# Designing a minibinder for a Paenibacillus HD-GYP protein

The target is an HD-GYP domain-containing protein from Paenibacillus.

Target sequence: MRVIALSEKGHGGGYPLYDAMEALRRKHPDTYYHCIRTSLLAEKFAAGLELDKRESRELVQSCLMHDIGKLLIDNSILDHERKYFGSRPGALERHPAIGVRLLEPVMNSRILAAVRHQNERWDGGGTPDGLTGEHIPQYARICAILDIFDGWVMPGGHYSHRTIAGGVKELRRLAGNRLDPGLVELFIKMVRKPGALYMYGWPNAMAPNDS

Starting binder: MSEEEKELFELARRYVREDDEEAKEAIKRMAKKHGIEDLVPEFPLDFIIGKLPFILYKKREKRR

A model of the two together, with the target as the first chain:
Amino acid sequence: MRVIALSEKGHGGGYPLYDAMEALRRKHPDTYYHCIRTSLLAEKFAAGLELDKRESRELVQSCLMHDIGKLLIDNSILDHERKYFGSRPGALERHPAIGVRLLEPVMNSRILAAVRHQNERWDGGGTPDGLTGEHIPQYARICAILDIFDGWVMPGGHYSHRTIAGGVKELRRLAGNRLDPGLVELFIKMVRKPGALYMYGWPNAMAPNDS
Amino acid sequence: MSEEEKELFELARRYVREDDEEAKEAIKRMAKKHGIEDLVPEFPLDFIIGKLPFILYKKREKRR
């Protein structure tokens, strides 16, 4: 099922999620383009994982939509997300639930589970349910890896001036604790292939850098 | 970069910086040319713009 193709009968605009993504683009471009880049990584990783067509599209949609709940979070909080390290404001902790609420009318349960559980940790120390290991939905485990990698290597994400090697090192540091260690190693193998990240950062190259 | 990749880059620049409607339509035509027109109503145009360079890159690599 495609995000934009899931229609609610008789509604103007035809694609409520398309409108929501455009609203996010206008509200907070850094978050929007992070979602775009993460979804592009997901498509490449899905191919490397040999996911079938349905699974690949659901993973891409999960990653594209994972931060949609930030539509309802004040930009002053979003602009300083890193300053809340360790003790996030309740608004930031609630964004996955907000995202599930926004997506529920149009997304299947597998995508909703990915969005709901995006902050679970492999070691069980995460939220909302404290799921451990393979009890965490697969799409959520994958999305967490891609989310962290994007934030590490791209300007305007969680960190600036980082290299791909730094991103790989950070993923390995978190493997077994925050991140699924088997999936981390598969992702690292994928990104090391020639051309794997070709034009991955294109949105930052085209958009105003200081917006 | 191939000539088509250069064209895509210029169209993407006009779309991103200026919301250029002609650029948006040209990007959609390029998506159709490369067999991904079914994604155009399904995904943000920015996803399409990010996907097209990889398709063009893979085609260029095969000709080497």
């Amino acid at each position: 099922m495609r995000v934009i193709a899931l229609s609610e009968k008789g509604h103007g605009g035809g694609y409520p999620l398309y409108d929501a993504m455009e609203a996010l683009r206008r509200k907070h471009p850094d978050t929007y383009y992070h979602c775009i880049r993460t979804s592009l990584l997901a498509e490449k990783f899905a191919a490397g994982l040999e996911l079938d067509k349905r699974e690949s599209r659901e993973l891409v949609q999960s990653c594209l939509m994972h931060d949609i709940g930030k539509l309802l979070i004040d930009n002053s909080i979003l602009d300083h997300e890193r300053k809340y390290f360790g003790s996030r404001p309740g608004a930031l902790e609630r964004h996955p639930a907000i995202g599930v609420r926004l997506l529920e009318p149009v997304m299947n349960s597998r995508i909703l589970a990915a969005v709901r559980h995006q902050n679970e940790r492999w070691d069980g120390g995460g939220t909302p349910d404290g799921l451990t290991g393979e009890h965490i939905p697969q799409y959520a485990r994958i999305c967490a890896i891609l989310d962290i990698f994007d934030g590490w290597v791209m300007p305007g994400g969680h960190y600036s001036h980082r290299t791909i090697a730094g991103g790989v090192k950070e993923l390995r540091r978190l493997a077994g604790n925050r991140l699924d260690p088997g999936l981390v190693e598969l992702f690292i193998k994928m990104v090391r292939k020639p051309g794997a990240l070709y034009m991955y950062g294109w949105p930052n190259a085209m958009a105003p850098n200081d917006s | 970069m191939s000539e088509e990749e250069k064209e895509l880059f210029e169209l993407a620049r006009r779309y991103v910086r200026e919301d250029d409607e002609e650029a948006k339509e040209a990007i959609k035509r390029m998506a159709k040319k490369h067999g991904i027109e079914d994604l155009v109503p399904e995904f943000p145009l920015d996803f399409i713009i990010g996907k097209l360079p990889f398709i063009l890159y893979k085609k260029r690599e095969k000709r080497r």

None of these binders has been made or assayed, so every structure and outcome here is a computed prediction.

(1) The first variant changes arginine 17 to methionine in the binder's first helix, where the arginine has no lasting contact with the target. The result is a large predicted loss, and the starting design remains the running best. The variant cannot be placed reliably on the target. No lost contact explains this, though the arginine may support the binder's own fold.

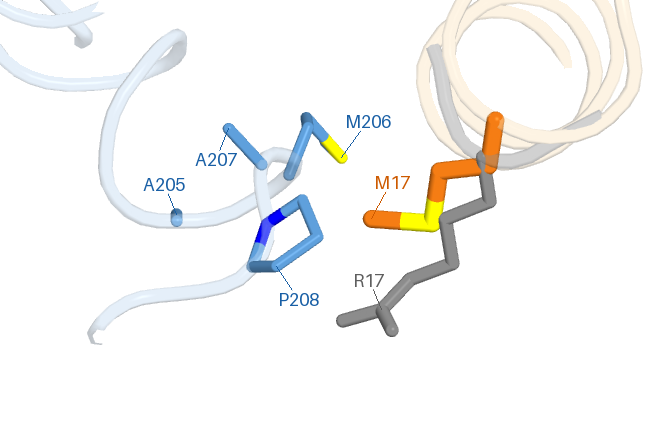
Arginine 17 to methionine, overlaid on the earlier pose, with the old side chain in gray, the new one in orange and target residues Ala205 to Pro208 in blue. Dashes in these pictures mark polar contacts in a single prediction; a bond that most other predictions lack is treated as absent in the text.

(2) In the same helix, the next substitution is glutamate 5 to glutamine. The glutamate hydrogen-bonds to the target's Tyr198. Computed binding goes down, and the change is dropped. Glutamine keeps that bond, but a salt bridge elsewhere, between binder Asp19 and target Arg25, disappears, so the cost may be indirect.

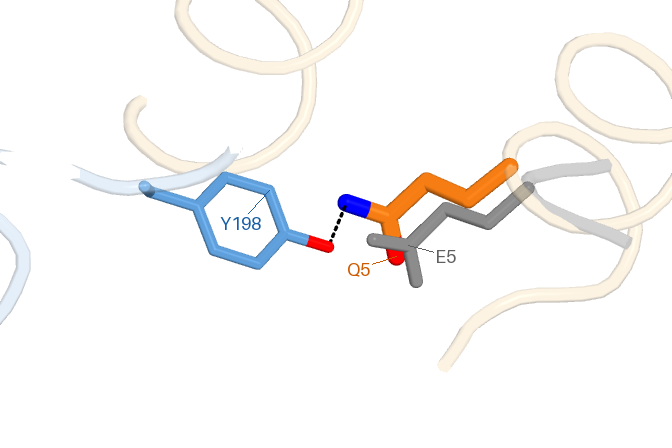
Glutamate 5 to glutamine, beside target Tyr198.

(3) This variant changes glycine 50 to tryptophan in the binder's fourth helix, where the glycine only grazes the target's Leu40 and Trp202. It is predicted to bind far worse and is set aside. No convincing bound arrangement emerges. The helix probably lies too close to the target here to admit a bulky indole ring.

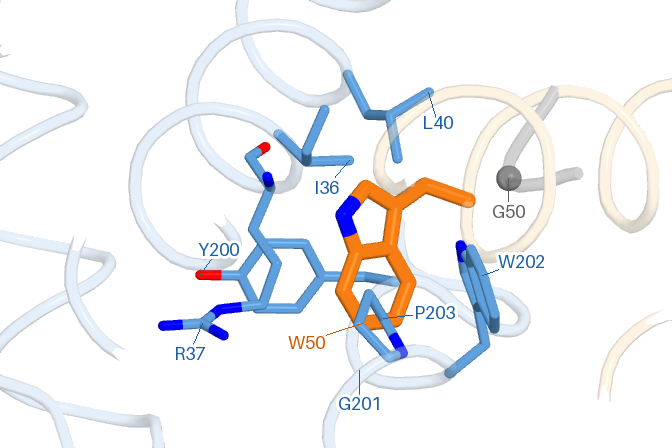
Glycine 50 to tryptophan, overlaid on the earlier pose near target Ile36, Leu40 and Trp202.

(4) Back in the binder's first helix, the substitution is valine 16 to arginine. The valine rests against the target's Trp202 and Met206. This variant is predicted to bind better and becomes the running best. Arginine still touches target Met206 and now also reaches Tyr33, lying against it and forming a hydrogen bond, while binder Glu5 gains packing against target Tyr198. A long side chain with a polar tip likely suits this spot because it offers both nonpolar contact and hydrogen bonding.

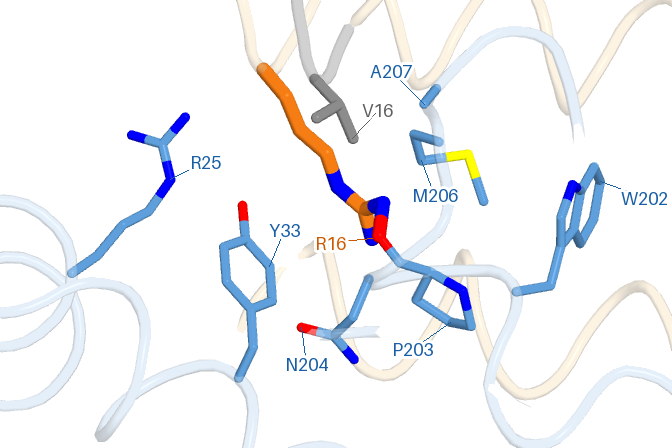
Valine 16 to arginine, among target Tyr33, Trp202 and Met206.

(5) With Arg16 carried forward, the next variant changes arginine 13 to lysine, one turn away on the binder, where the arginine leans on target Met206. Computed binding is essentially unchanged, and the running best keeps its arginine. Lysine finds no steady partner, while binder Phe43 and Phe54 pick up contacts with target Gln61 and Ala196, respectively. Either the lost contact matters little or these gains offset it.

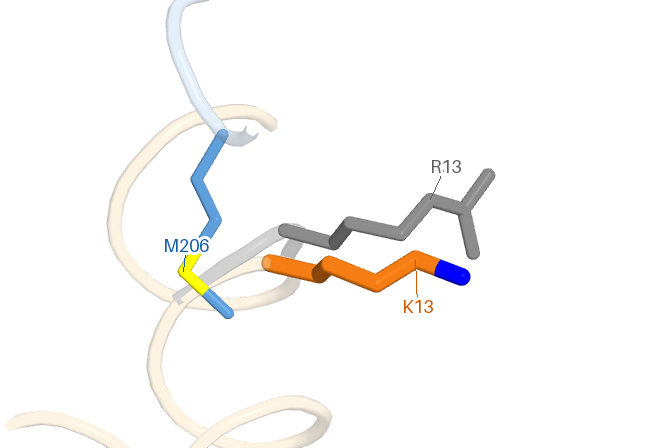
Arginine 13 to lysine, next to target Met206.

(6) In the loop after the binder's first helix, the substitution is aspartate 19 to valine. The aspartate forms a salt bridge with target Arg25. The change is predicted to be very harmful and is not kept. The modelled binder has no dependable position on the target. Valine cannot pair with a positive charge, which suggests that the aspartate helps anchor this loop, although it may also shape the turn.

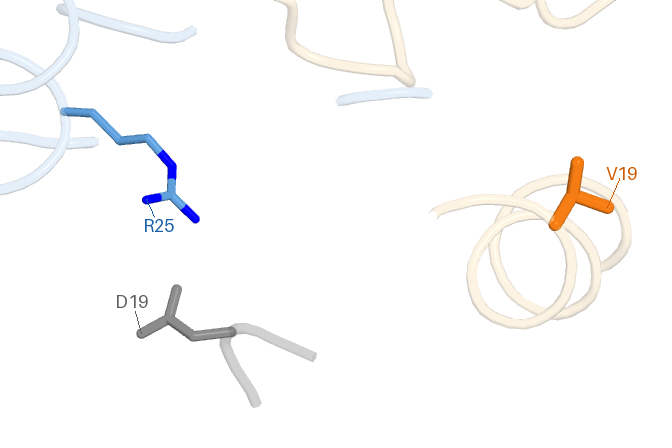
Aspartate 19 to valine, overlaid on the earlier pose beside target Arg25.

(7) Three binder substitutions come together: tyrosine 15 to asparagine in the first helix, proline 41 to lysine in the third and leucine 45 to isoleucine in the fourth. The old residues only brush the target, the tyrosine at Glu22 and Arg25, the proline at Tyr15 and the leucine at Tyr18. The variant is far inferior by the score and is discarded. The asparagine makes a backbone hydrogen bond with target Arg25, and the other two remain peripheral. Binder Arg16 trades its bond to target Tyr33 for bonds to the backbone of Asn204 and Met206, and some packing on target Tyr198 and Met199 is lost. These shifts do not clearly explain so large a drop, and no single substitution can be blamed.

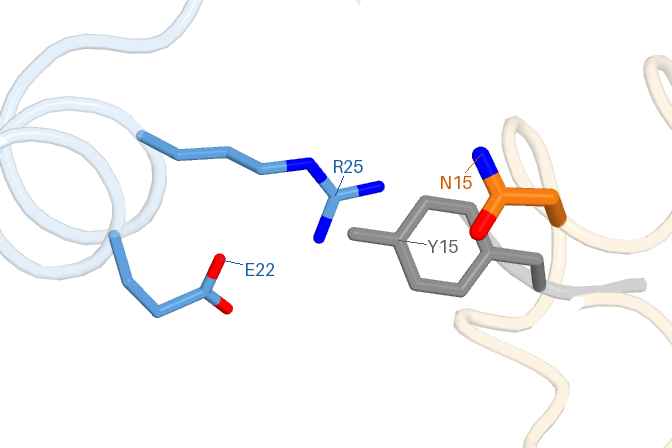
Tyrosine 15 to asparagine, near target Glu22 and Arg25.

(8) This variant combines aspartate 19 to threonine, glutamate 42 to alanine and phenylalanine 47 to tyrosine. The aspartate pairs with target Arg25, and the glutamate, in the binder's third helix, with target Arg57. The phenylalanine, in the fourth, sits against target Ser39, Leu40 and Val60. Computed binding goes down sharply, so the running best stands. No trustworthy complex is predicted. Removing two salt bridges could be responsible, as could pushing a hydroxyl into a mostly nonpolar site.

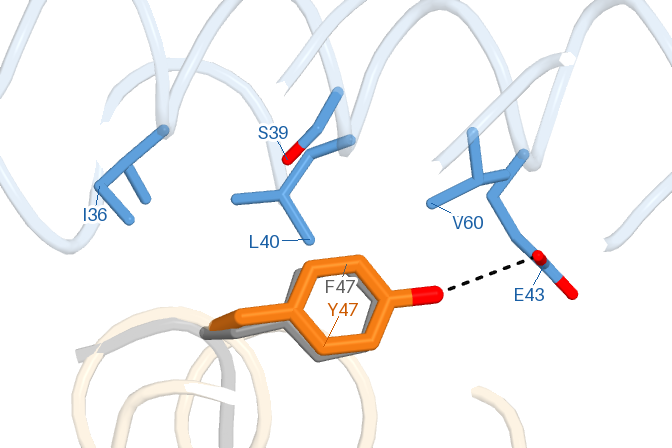
Phenylalanine 47 to tyrosine, with target Ser39, Leu40 and Val60.

(9) The next substitution is lysine 51 to glutamate in the binder's fourth helix. The lysine lies along target Glu43 and forms a salt bridge with it. The outcome is a predicted loss, and lysine stays. The new glutamate does pair with target Lys44, but it also sits near the negative Glu43, and that repulsion probably outweighs the new attraction.

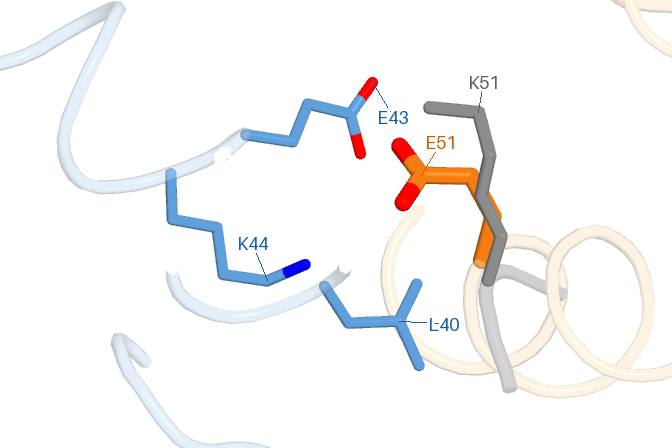
Lysine 51 to glutamate, beside target Glu43 and Lys44.

(10) Here the binder changes are leucine 8 to tyrosine in the first helix, with aspartate 46 to leucine and proline 53 to lysine in the fourth. Leu8 touches target Trp202, and Pro53 touches target Tyr198, Met199 and Trp202. Asp46 nestles among target Tyr32, Tyr33 and Ile36, with a hydrogen bond to Tyr32 and a salt bridge to Arg25. The variant is predicted to bind much worse and is dropped. On the binder, Leu46 keeps the packing but loses both polar links, Tyr8 hardly reaches target Trp202, and Lys53 bonds to the backbone of target Tyr198. Binder Glu5 and Arg16 also lose hydrogen bonds. The missing polar links are a plausible cause, but the three effects cannot be separated.

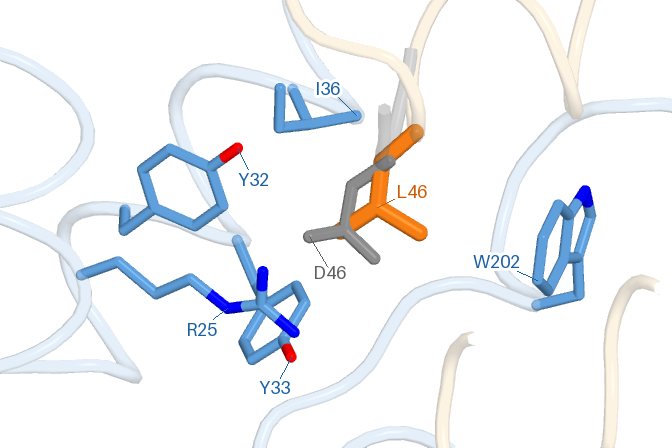
Aspartate 46 to leucine, among target Arg25, Tyr32, Tyr33 and Ile36.

(11) This variant changes arginine 13 to valine, phenylalanine 47 to leucine and phenylalanine 54 to lysine. The arginine contacts target Met206. In the binder's fourth helix, Phe47 covers target Ser39, Leu40 and Val60, and Phe54 rests on target Lys44. The combination brings a large predicted loss and is not carried forward. Its placement on the target is uncertain. Losing two aromatic rings may leave too little packing, and the new lysine may repel target Lys44.

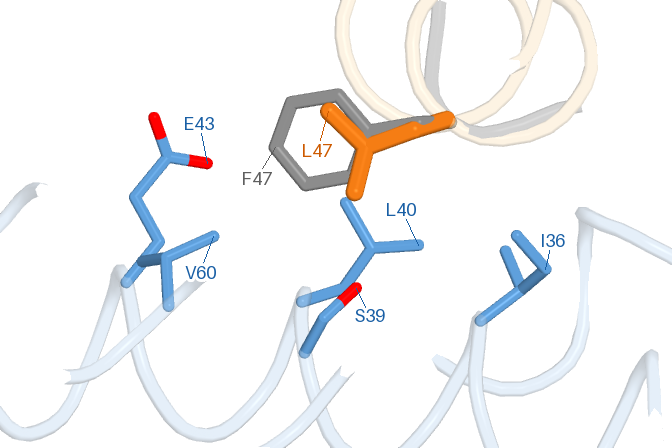
Phenylalanine 47 to leucine, with target Ser39, Leu40 and Val60.

(12) The next substitution is arginine 16 to phenylalanine, replacing the binder side chain that bonds to target Tyr33 and touches Met206. It is predicted to be very harmful, and arginine is retained. No reliable bound structure results. A rigid ring cannot supply arginine's hydrogen bonds and may fit poorly where a flexible chain can bend.

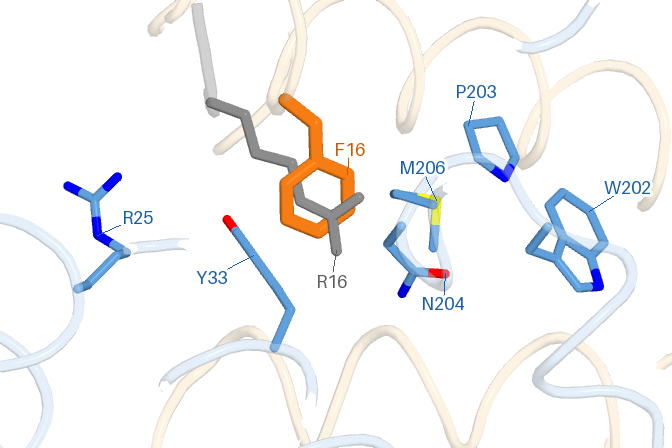
Arginine 16 to phenylalanine, near target Tyr33, Trp202 and Met206.

(13) Another variant changes arginine 16 to isoleucine, starting from the same contacts with target Tyr33 and Met206. It is inferior by the score, leaving the running best in place. Isoleucine packs against target Met206 and Ala207 but loses Tyr33, which now bonds to binder Asp46. Like the original valine, it seems to fit while lacking arginine's reach and polar tip.

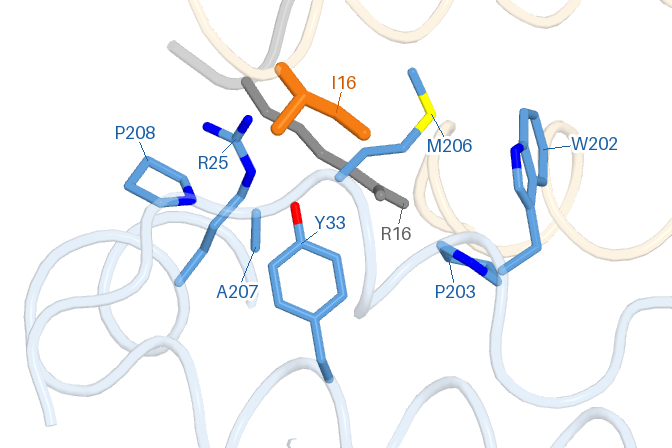
Arginine 16 to isoleucine, near target Tyr33, Met206 and Ala207.

(14) This variant combines arginine 16 to valine, aspartate 46 to methionine and phenylalanine 47 to tryptophan. On the target, the arginine engages Tyr33 and Met206, the aspartate bonds to Arg25 and Tyr32, and the phenylalanine meets Ser39, Leu40 and Val60. Computed binding goes down steeply, and none of the changes is kept. The binder shifts, leaving its Val16 without a steady contact. Its Met46 lies against target Tyr18 and Met21, and its Trp47 against target Leu40, Glu43 and Val60. Two enlarged neighbors, together with the lost polar anchors, may displace the fourth helix.

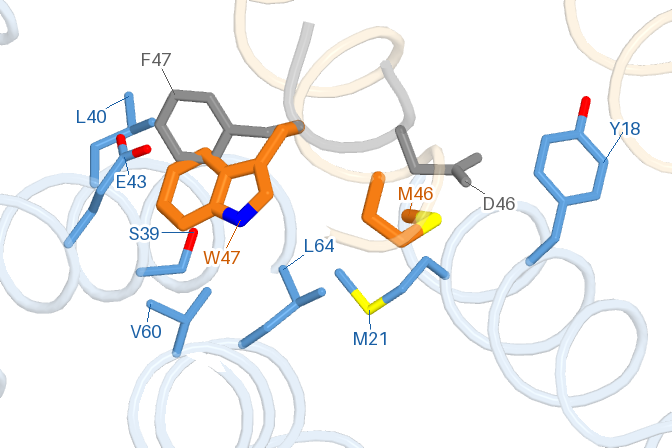
Aspartate 46 to methionine and phenylalanine 47 to tryptophan, with the old binder overlaid on the new pose, near target Tyr18, Met21, Leu40 and Val60.

(15) Next come phenylalanine 9 to tyrosine and glutamate 18 to aspartate in the binder's first helix, with proline 53 to alanine in the fourth. The phenylalanine touches target Trp202, the glutamate has no regular target partner, and the proline meets target Tyr198, Met199 and Trp202. The result is a predicted gain, making this the running best. Binder Tyr9 contacts target Pro203 as well as Trp202, Asp18 still has no steady partner, and Ala53 retains target Tyr198 and Trp202. Binder Arg16 gives up its bond to target Tyr33 and now bonds to the backbone of Pro203 and Met206. Tyrosine may fit this target loop better, and alanine may steady a helix that proline strains, but neither substitution is tested alone.

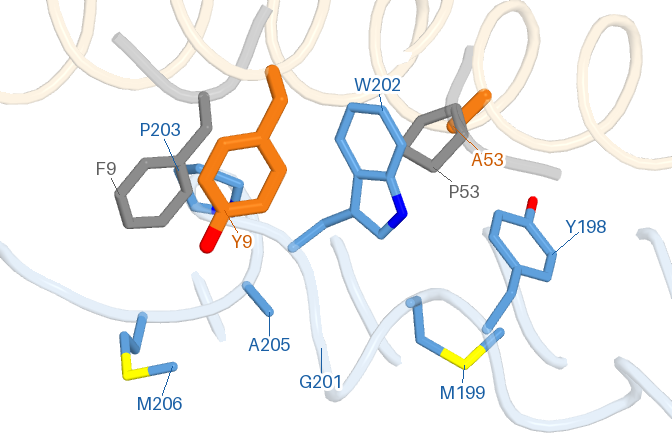
Phenylalanine 9 to tyrosine and proline 53 to alanine, around target Tyr198, Trp202 and Pro203.

(16) From that design, a variant changes arginine 16 to lysine, alanine 53 to phenylalanine and phenylalanine 54 to leucine. On the target, the arginine holds the backbone of Pro203 and Met206, the alanine touches Tyr198 and Trp202, and the phenylalanine touches Lys44 and Tyr198. The variant is predicted to bind worse and is set aside. The lysine rests on target Tyr33 without those backbone bonds, the new phenylalanine adds target Met199, and the leucine keeps only target Lys44. Binder Asp19 also loses its salt bridge to target Arg25. The added packing apparently fails to repay the lost interactions.

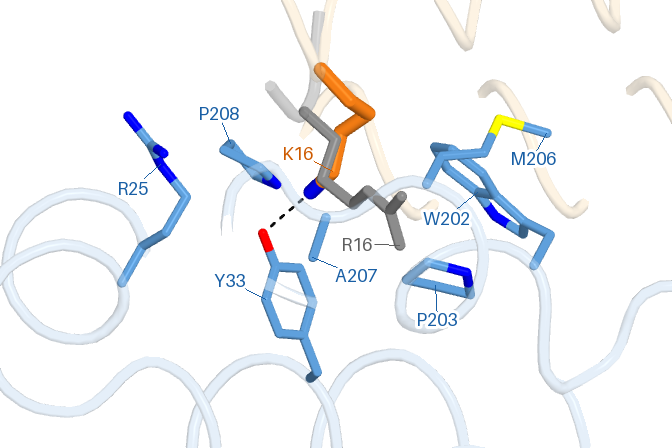
Arginine 16 to lysine, among target Tyr33, Pro203 and Met206.

The best design overall is variant 15, which is predicted to bind better than the start. It carries valine 16 to arginine, phenylalanine 9 to tyrosine, glutamate 18 to aspartate and proline 53 to alanine, and its interface is modelled with confidence.

Final binder: MSEEEKELYELARRYRRDDDEEAKEAIKRMAKKHGIEDLVPEFPLDFIIGKLAFILYKKREKRR

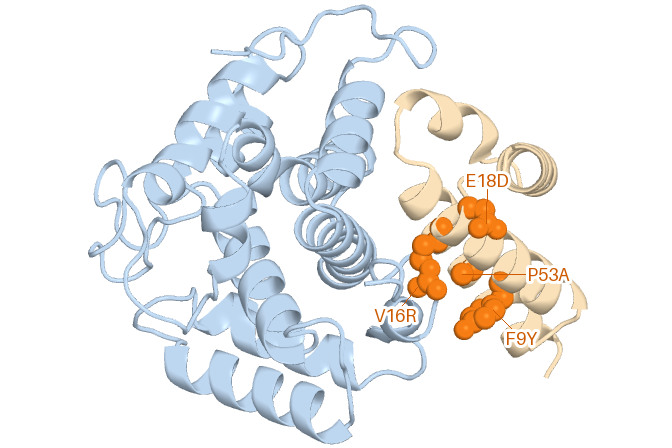
The final complex, with the target in pale blue, the binder in pale orange and the side chains that differ from the start as orange spheres.

The predictions favor a binder that lays nonpolar side chains across the target's helices. Binder Phe43, Pro44 and Phe47 cover a patch that includes target Met21, Ile36, Leu40, Val60 and Leu64, while binder Phe54 spans target Lys44 and Tyr198. Binder Leu8, Tyr9 and Ala53 gather around target Trp202. Arginine is the best residue tried at binder position 16, probably because it can reach and hydrogen-bond to either Tyr33 or the target's loop backbone.

Around this packing, the predictions favor matched polar partners: binder Asp19 with target Arg25, binder Glu42 with target Arg57, binder Lys51 with target Glu43, and binder Asp46 with target Tyr32. On the binder, they disfavor bulk at Gly50, a negative charge at 51 and nonpolar residues at 16 or 19. Every variant that replaces binder Asp46, Phe47 or Phe54 also fares worse, though always alongside other substitutions. Binder Glu5 and Arg17 appear worth keeping too, even though their direct contacts do not reveal why.